# A nanobody against a death-on-curing family protein, mutant by mutant

The target is a bacterial death-on-curing family protein, and the binder is a nanobody of 115 residues.

Target sequence: MSRDYLTTADVLGLHAILLERYGGASGIRDMGAVESSVYRPQCGYYADIVEEACALMESLLINQPFVDGNKRTAFAAFDVFLRINGKHLKMDSVRLYTLLMHWIGLPPSMRLQNMIHDIRPCVSE

Starting nanobody: QLQLVESGGGLVQAGGSMRLSCAASRNTYLYDVGWHRQAPGKQRELVAKIEFDFTDYADSVKGRFTISRDNTKNTVYLQMNSLKVEDTAVYYCAAKRLLSTPEYWGQGTQVTVSS

This is the structural model for those sequences.
């Protein structure tokens, strides 16, 4: 089973595009946080693509490697990761925003598993 | 390395419609994909671009052309409506991965609009 993973350059590119389109302050607060977030899904710990995608999104949401646009970039990276591997998320943007705010408020020990639980039923081929 | 193959060109009457296809050798969602055209004696020009989920169009085709992407088929489309004689050109598909060189090009497909 081969998986296409995002690179650091891919995430930086998504961030730049999203700032251009939606506005916000430019800048990378912590490049190491971008790199570690990109690596996390590839570490071999996760059982499937949904777990890997949620790990990527959680890391970007929580590590906040950019000056601005972290939430938007985290979702975009998650969405792109699914799509380049032949999956897509069936969820409207209002519900997704509500879930993002909920997940951020969860204790760290519970967050990833709750994200996986919420996302898995909505991922399809 | 990415291979791109255009299809769907041909002869069409002015006012008609045509859909071009750009079939890619792999998923292009991390690529900026553009349709360019070159009429005889003119410079190649970008007519439509899809970058992530964002689309942009040249003023000369706005409202008439629509670019779209089908990830399940690794294909980017250009729907061309209300065609004019001045849309006659060879149409090329080109793609460039985000923050990356090189740029990959297809071989082109001829579109001829007759009055």
């Amino acid at each position: 089973m081969s998986r296409d993973y995002l690179t650091t350059a891919d995430v930086l590119g998504l961030h730049a595009i999203l700032l251009e389109r939606y506005g916000g302050a430019s800048g990378i607060r912590d490049m190491g946080a971008v790199e570690s977030s990109v690596y996390r899904p590839q570490c071999g710990y996760y059982a499937d693509i949904v777990e890997e995608a949620c790990a990527l999104m959680e890391s970007l949401l929580i590590n906040q490697p950019f000056v601005d646009g972290n939430k938007r970039t985290a979702f975009a990276a998650f969405d792109v990761f699914l799509r380049i591997n032949g999956k897509h998320l069936k969820m409207d943007s209002v519900r997704l925003y509500t879930l993002l705010m909920h997940w951020i408020g969860l204790p760290p020990s519970m967050r990833l598993q709750n994200m996986i639980h919420d996302i898995r039923p909505c991922v399809s081929e | 390395q990415l291979q791109l193959v255009e299809s769907g060109g041909g002869l069409v009457q002015a006012g008609g419609s045509m859909r071009l296809s750009c079939a890619a050798s792999r998923n292009t969602y991390l690529y900026d994909v553009g349709w360019h055209r070159q009429a005889p004696g003119k410079q190649r020009e970008l007519v439509a671009k899809i970058e992530f989920d964002f689309t942009d169009y040249a003023d000369s085709v706005k409202g008439r052309f629509t670019i779209s992407r089908d990830n399940t088929k690794n294909t980017v489309y250009l729907q061309m409506n209300s065609l004019k004689v001045e849309d006659t050109a060879v149409y090329y598909c080109a793609a460039k991965r985000l923050l990356s060189t090189p740029e990959y090009w297809g071989q082109g497909t001829q579109v001829t609009v007759s009055s």

Residues are numbered sequentially along each chain, not by an antibody scheme. All structures and binding effects here are computed, and none has been tested at the bench.

The starting design rests its three CDR loops on a mostly helical face of the target. In CDR1, Asn27, Tyr29 and Leu30 cover target Val80, Arg83 and Ile84, with Leu30 also reaching Leu6 and Asp10. In CDR2, Phe52 lies against target Leu14, Ala76 and Val80, and Phe54 against Ile17, Leu18, Arg21 and Tyr22. Binder Glu51 and Asp56 both form salt bridges with target Arg21. In CDR3, Arg97 pairs with target Asp10, while Leu98 and Leu99 lie along the helix around target Gly13.

Each mutant is made from the running best and compared with it.

## 1. F52L

Think of F52L as a predicted upgrade to binding. In CDR2, Phe52 spans target Leu14, Ala76 and Val80, whereas the leucine keeps Leu14 and turns to Ile17. The position stays hydrophobic, and a smaller, branched side chain may settle against these helices more easily than a rigid ring. The replacement is carried forward.

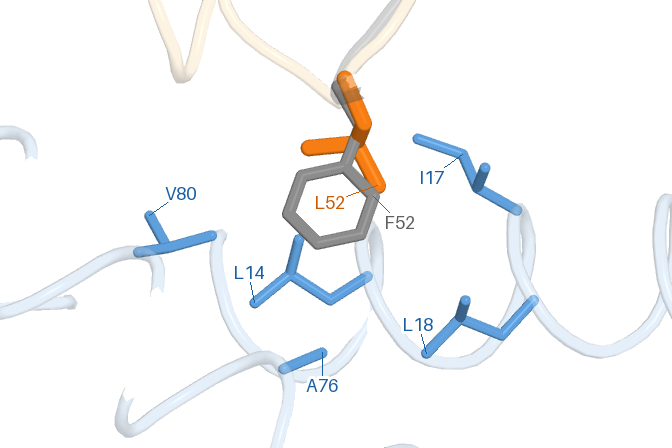
F52L beside target Leu14, Ile17, Ala76 and Val80, with the old side chain gray, the new one orange and target residues blue. Each close-up shows one of several predicted models, with close polar atoms joined by dashes; some don't hold up in repeat predictions, and the text doesn't count them.

## 2. L30I

Against the target, the L30I mutant is predicted to perform better than the running best. This CDR1 residue stays on target Asp10, Val80 and Ile84 but exchanges Leu6 for Leu14. Elsewhere, binder Arg97 gains a salt bridge with target Asp4, and binder Leu52 loses target Ile17. Branching closer to the backbone may suit this patch, though the new charge pair could also contribute. Ile30 is kept.

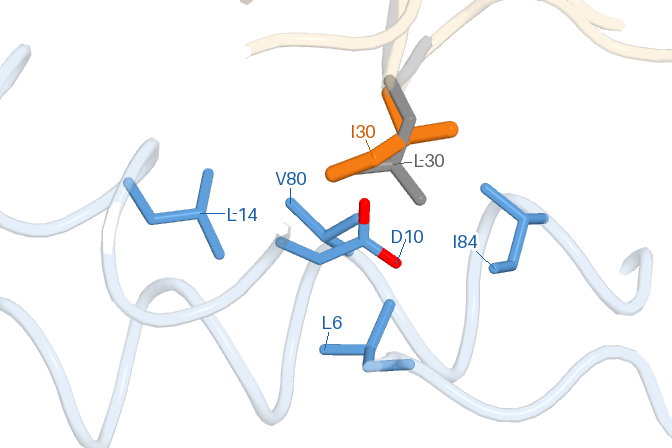
L30I among target Leu6, Asp10, Leu14, Val80 and Ile84.

## 3. D56L

With D56L, the nanobody is expected to bind far more weakly than the running best. Asp56 in CDR2 pairs with target Arg21, and leucine finds no lasting contact in its place. Binder Glu51 also loses its bridge to Arg21, and binder Leu98 comes off target Ile17. The acid probably helps organize the whole arrangement around that arginine. Asp56 stays.

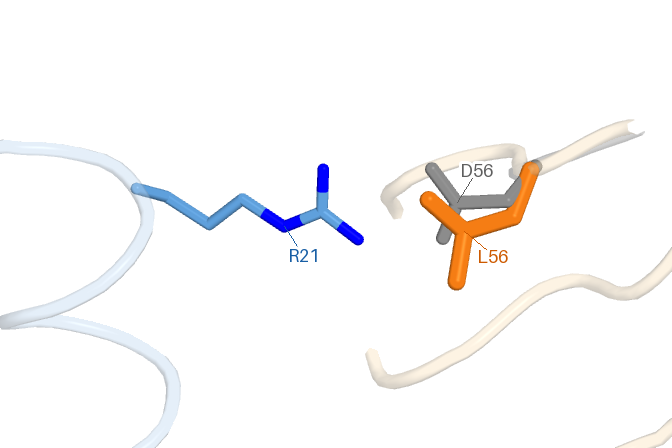
D56L next to target Arg21.

## 4. D32V and L99G

Judged against the running best, D32V with L99G confers improved predicted binding. In CDR1, Asp32 only grazes target Ile17, and valine has no persistent contact. In CDR3, Leu99 rests on target Leu12 and Gly13, while glycine just brushes Ala9 and Gly13. Binder Glu51 now packs against target Arg21, although binder Lys49 also comes near that like charge.

Removing an acid beside a hydrophobic surface may help, as may a more flexible CDR3, but the two effects cannot be separated. Both replacements join F52L and L30I in the running best.

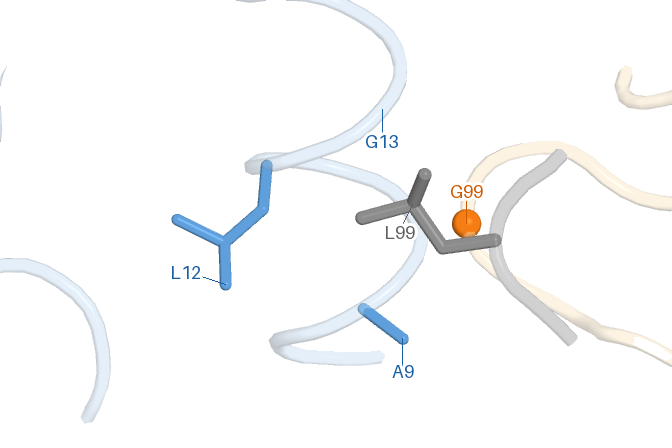
L99G beside target Ala9, Leu12 and Gly13.

## 5. F54D

The F54D mutant is computed to be strongly affinity-lowering. The CDR2 ring lies across target Ile17, Arg21 and Tyr22, while aspartate reaches only Arg21. It forms a salt bridge there, but binder Asp56 loses its own. The design appears to give up a broad nonpolar contact merely to exchange one charge pair for another. Phe54 is retained.

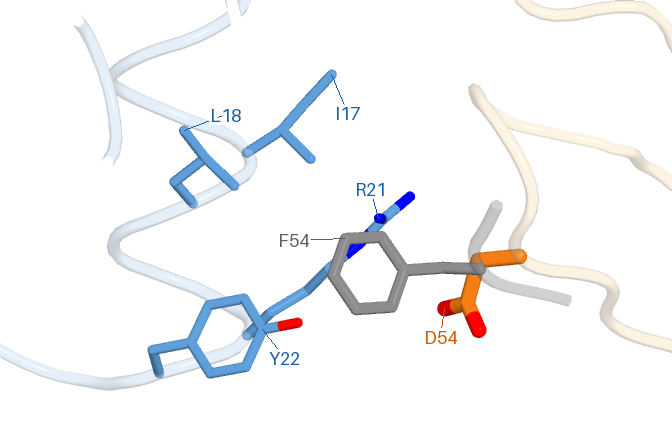
F54D with target Ile17, Leu18, Arg21 and Tyr22.

## 6. F54Y

For F54Y, the modelled binding outlook is negative. Tyrosine preserves the ring's contacts with target Ile17, Arg21 and Tyr22 and adds a hydrogen bond to Tyr22, while binder Glu51 stops packing against Arg21. These contacts do not clearly explain the decline. Perhaps the hydroxyl costs more to take out of water than its bond repays. The running best is unchanged.

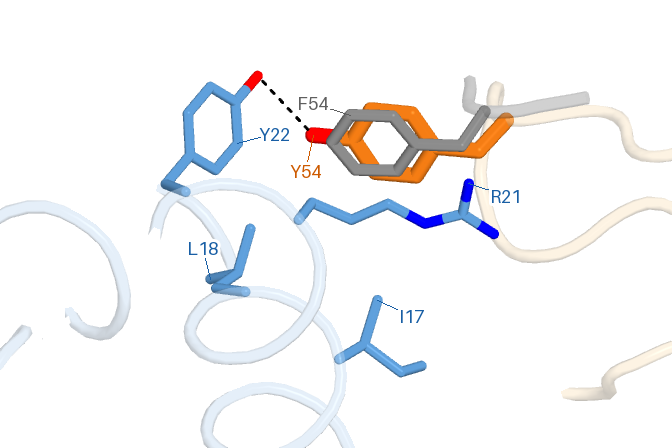
F54Y against target Ile17, Leu18, Arg21 and Tyr22.

## 7. E51W and D56Q

Think of E51W with D56Q as a large downgrade to predicted binding. Both CDR2 salt bridges to target Arg21 disappear: Trp51 holds only target Ile17, and Gln56 has no stable partner. Binder Phe54 also loses target Tyr22. Removing the repulsion between Glu51 and target Glu20 seems poor compensation for leaving the arginine unpaired. Neither replacement is kept.

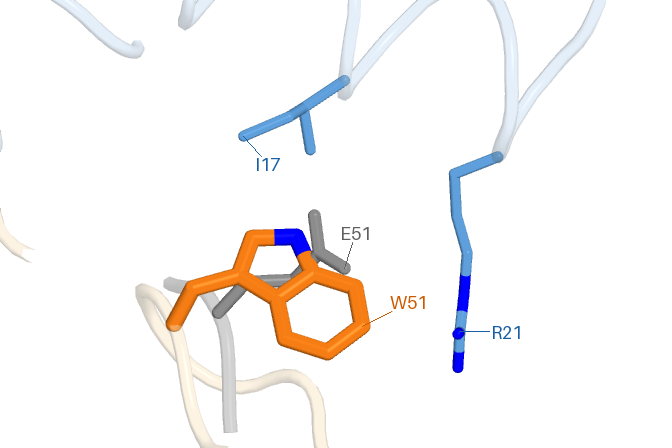
E51W near target Ile17 and Arg21.

## 8. Y29D

The Y29D mutant is predicted to perform on par with the running best. Tyr29 in CDR1 leans on target Val80 and Arg83, and aspartate retains only Arg83, without forming a salt bridge. Binder Leu52 meanwhile picks up target Ile17 and Leu18. Either the Val80 contact matters little or the new packing offsets its loss. Tyr29 stays.

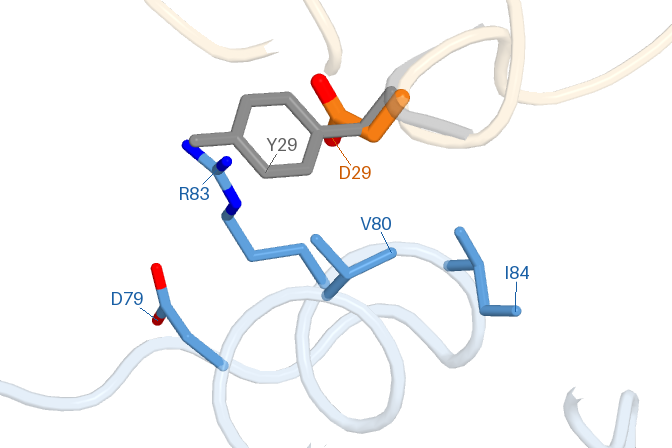
Y29D beside target Asp79, Val80, Arg83 and Ile84.

## 9. L98S

With L98S, the modelled nanobody binds more weakly than the running best. Leu98 in CDR3 covers target Gly13, Leu14 and Ile17, whereas serine only skims Ala9, Asp10 and Gly13. A glycine leaves a shallow hollow on a helix, which leucine can fill and a short polar side chain presumably cannot. Leu98 is retained.

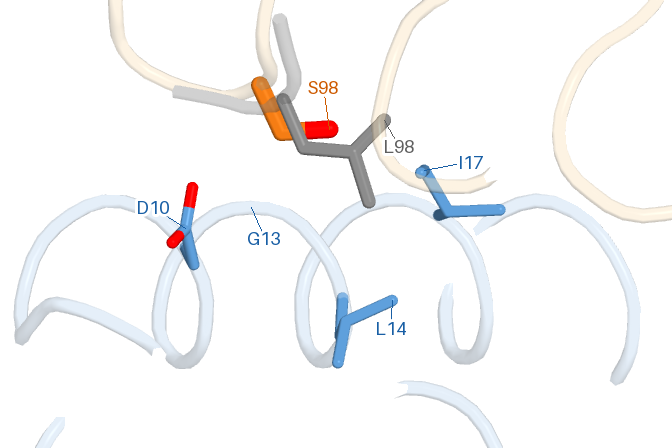
L98S with target Asp10, Gly13, Leu14 and Ile17.

## 10. Y29W

Judged against the running best, Y29W confers essentially no change in predicted binding. Like aspartate, tryptophan touches target Arg83 and lets go of Val80. That such different side chains fare alike suggests a permissive position, where extra aromatic surface buys nothing. The replacement is not carried forward.

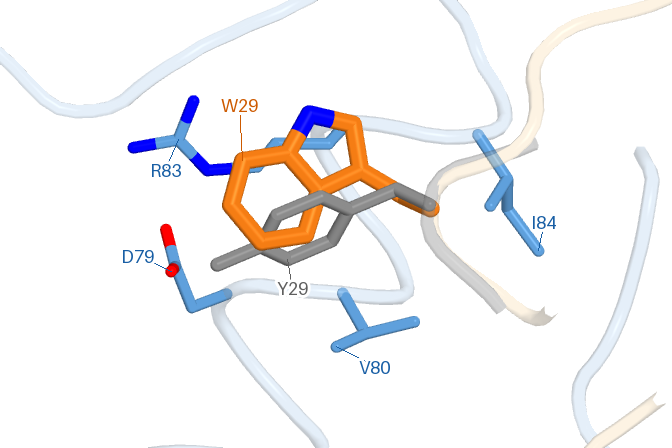
Y29W alongside target Asp79, Val80, Arg83 and Ile84.

## 11. R26K and F54V

The mutant combining R26K and F54V is computed to lower affinity sharply. Arg26 in CDR1 forms a salt bridge with target Asp4, which the shorter lysine hardly reaches. Val54 keeps target Arg21 but loses Ile17 and Tyr22. The ring's loss is a likely cause given F54D, although either replacement could contribute. Both are dropped.

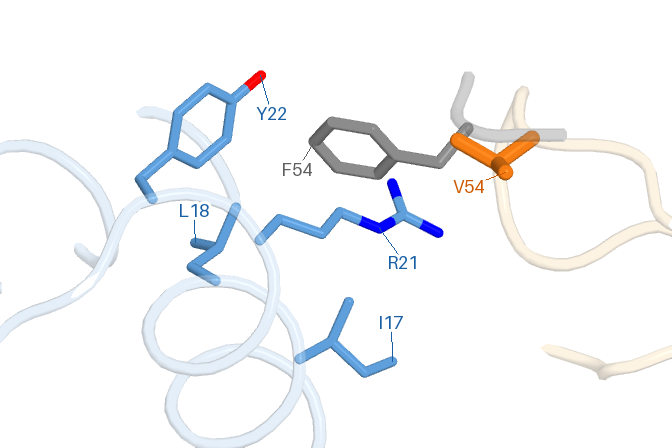
F54V with target Ile17, Leu18, Arg21 and Tyr22.

## 12. N27I

The predicted binding outlook for N27I is negative. Asn27 in CDR1 hydrogen-bonds to the backbone of target Arg83 and rests against Ile84. Isoleucine has no side-chain group to make that bond and finds no regular contact at all. A small polar amide seems to suit this spot better than added hydrophobic bulk. Asn27 stays.

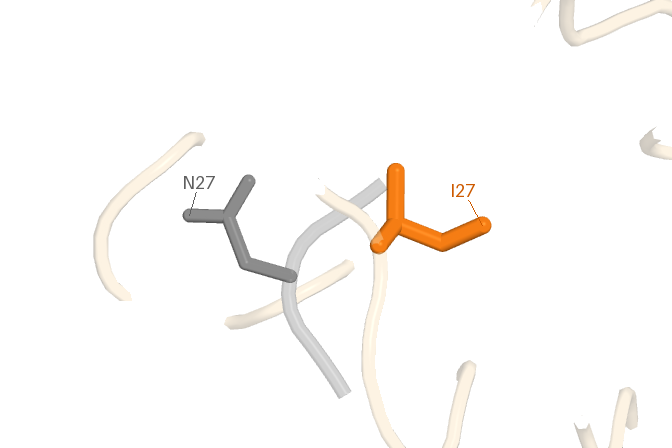
N27I with the old binder laid onto the new pose, and no target residue near enough to draw.

## 13. E51W and F54I

Think of E51W with F54I as a major predicted downgrade to binding. Trp51 again keeps target Ile17 while giving up the salt bridge to Arg21, and Ile54 touches Arg21 without reaching Ile17 or Tyr22. CDR2 thus loses charge pairing and ring packing together, and their shares of the cost are unknown. The running best stands.

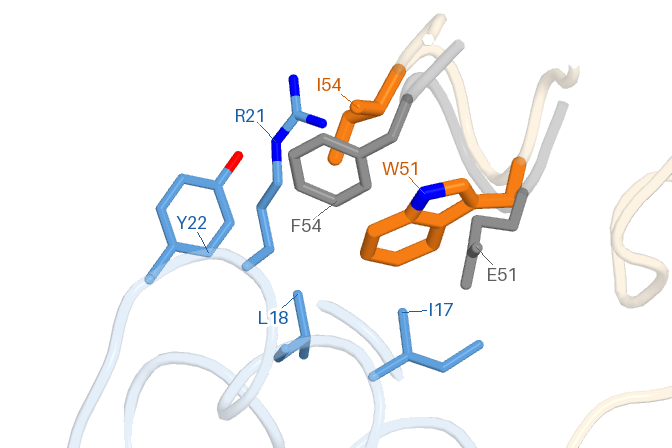
E51W and F54I beside target Ile17, Leu18, Arg21 and Tyr22.

## 14. I30M and K49R

Against the target, I30M with K49R is expected to perform worse than the running best. Met30 keeps target Asp10, Val80 and Ile84 and adds Leu6 and Leu14. Arg49 in CDR2, like the lysine, puts a positive charge near target Arg21, and binder Glu51 no longer packs there. Methionine's flexibility or the bulkier cation might outweigh the wider contact, but the structure does not settle which. Neither is kept.

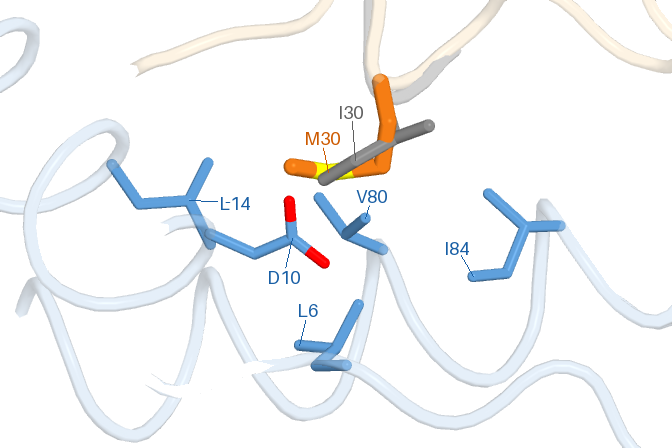
I30M among target Leu6, Asp10, Leu14, Val80 and Ile84.

## 15. F54L

With F54L, the nanobody is predicted to bind far more weakly than the running best. Leucine holds target Arg21 but loses Ile17 and Tyr22, and binder Glu51 loses both its packing and its salt bridge with Arg21. Hydrophobicity alone is apparently insufficient: the flat ring may both span the patch and keep the arginine placed for its partners. Phe54 remains.

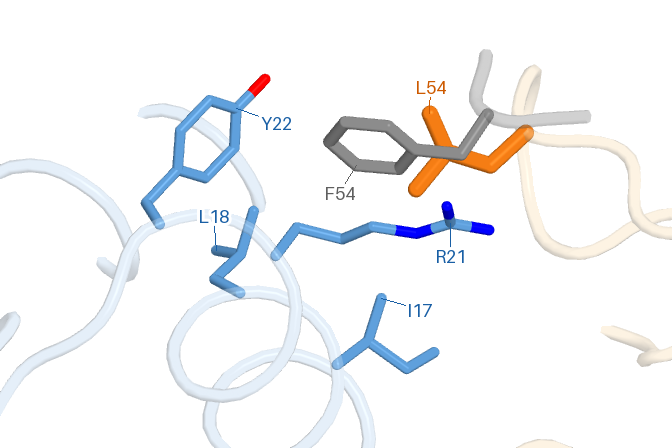
F54L against target Ile17, Leu18, Arg21 and Tyr22.

## 16. Y29H and F54L

Judged against the running best, Y29H with F54L confers diminished predicted binding. His29 retains the tyrosine's contacts with target Val80 and Arg83, while Leu54 brings the same losses as before. The decline is milder than with F54L alone, so histidine may help in this background, possibly through a new salt bridge between binder Asp53 and target Arg83. The pair is set aside.

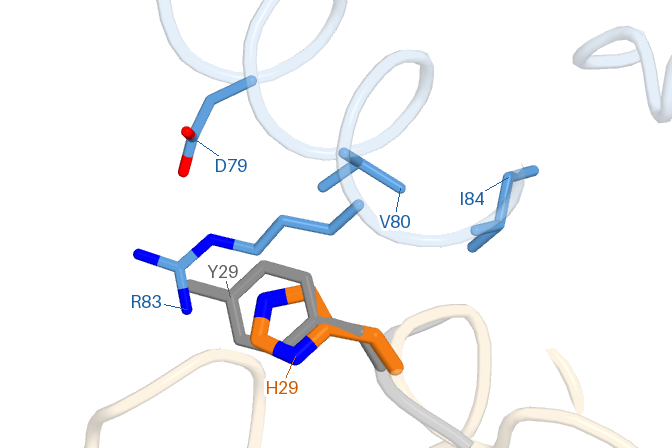
Y29H near target Asp79, Val80, Arg83 and Ile84.

## 17. G99Q

The G99Q mutant is modelled as strongly affinity-lowering. Where the CDR3 glycine only brushes target Ala9 and Gly13, glutamine packs against them and adds a backbone hydrogen bond to Asp10. However, the nanobody shifts on the target, and binder Ile30 loses Asp10 and Val80. A long side chain here may disturb the seating of the other loops, despite the new contacts they find. Gly99 stays.

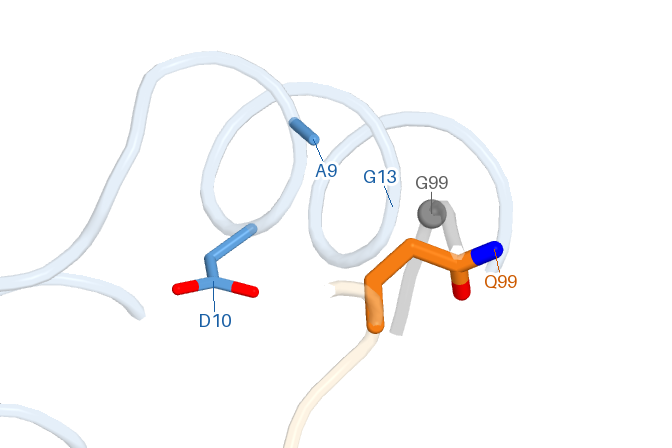
G99Q beside target Ala9, Asp10 and Gly13.

## 18. F54G and E103P

For F54G with E103P, the computed binding outlook is strongly negative. Gly54 loses target Ile17 and Tyr22 and scarcely meets Arg21. Position 103 in CDR3 makes no lasting contact as either glutamate or proline. The missing ring is the likelier cause, although proline could also alter its loop. Neither replacement is kept.

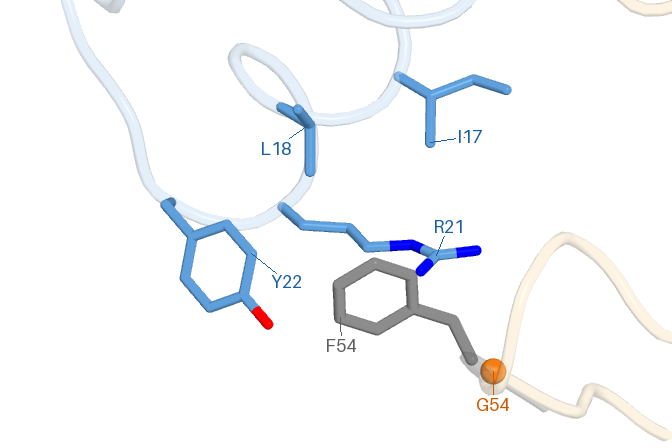
F54G with target Ile17, Leu18, Arg21 and Tyr22.

## 19. I30A and F54D

Think of I30A with F54D as a large downgrade to expected binding. Ala30 loses target Asp10 and only grazes Val80 and Ile84. Asp54 again bridges to target Arg21 while leaving Ile17 and Tyr22. Since F54D alone already gives a large predicted loss, the cost of alanine cannot be read from this pair. Both are dropped.

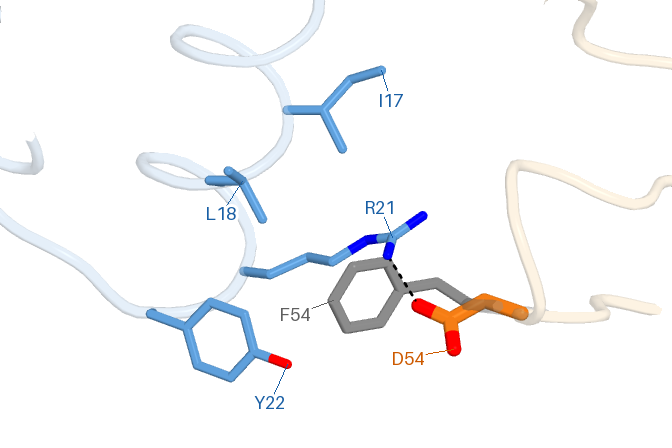
F54D beside target Ile17, Leu18, Arg21 and Tyr22.

## The best design of the series

The overall best is mutant 4, carrying L30I, D32V, F52L and L99G. It is predicted to bind far better than the start, and its interface is modelled with confidence.

Final sequence: QLQLVESGGGLVQAGGSMRLSCAASRNTYIYVVGWHRQAPGKQRELVAKIELDFTDYADSVKGRFTISRDNTKNTVYLQMNSLKVEDTAVYYCAAKRLGSTPEYWGQGTQVTVSS

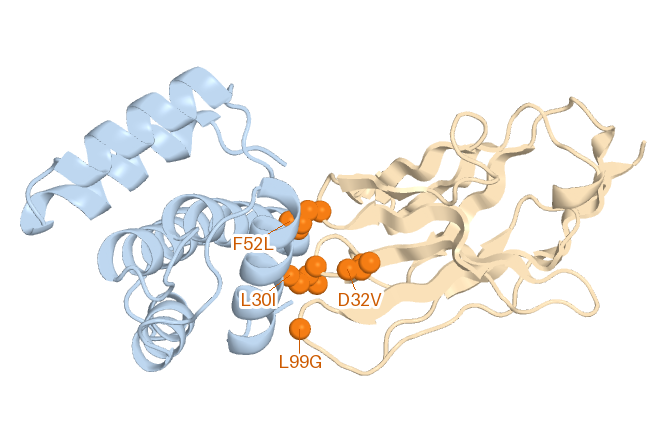
The whole final complex, with the target pale blue, the binder pale orange and the side chains that differ from the start as orange spheres.

## What this target wants from a binder

The predictions chiefly favor a ring and two acids around target Arg21. Binder position 54 does best as phenylalanine, spanning target Ile17, Arg21 and Tyr22. Every mutant with an aliphatic residue, an acid or glycine there ranks lower, and even tyrosine falls short. Binder Asp56 and Glu51 supply the salt bridges, with firmer evidence for Asp56, since Glu51 is only replaced in combination.

Along the helices, the predictions favor medium-sized aliphatic side chains on the binder: Ile30 against target Val80 and Ile84, Leu52 on Leu14, and Leu98 over Gly13. Glycine is preferred at binder position 99, and Val32 accompanies it without a separate test. Among the polar contacts, binder Asn27 is worth keeping for its bond to the target backbone. Binder Arg26 and Arg97 meet the acidic patch of target Asp4 and Asp10, though neither is tested alone. Position 29 tolerates very different side chains.

The changes to avoid are those that strip the ring from position 54, leave target Arg21 unpaired, make position 98 small and polar, or put a long side chain at 99. An added hydrogen bond or salt bridge is no assurance of better predicted binding when it comes at the expense of the surrounding packing.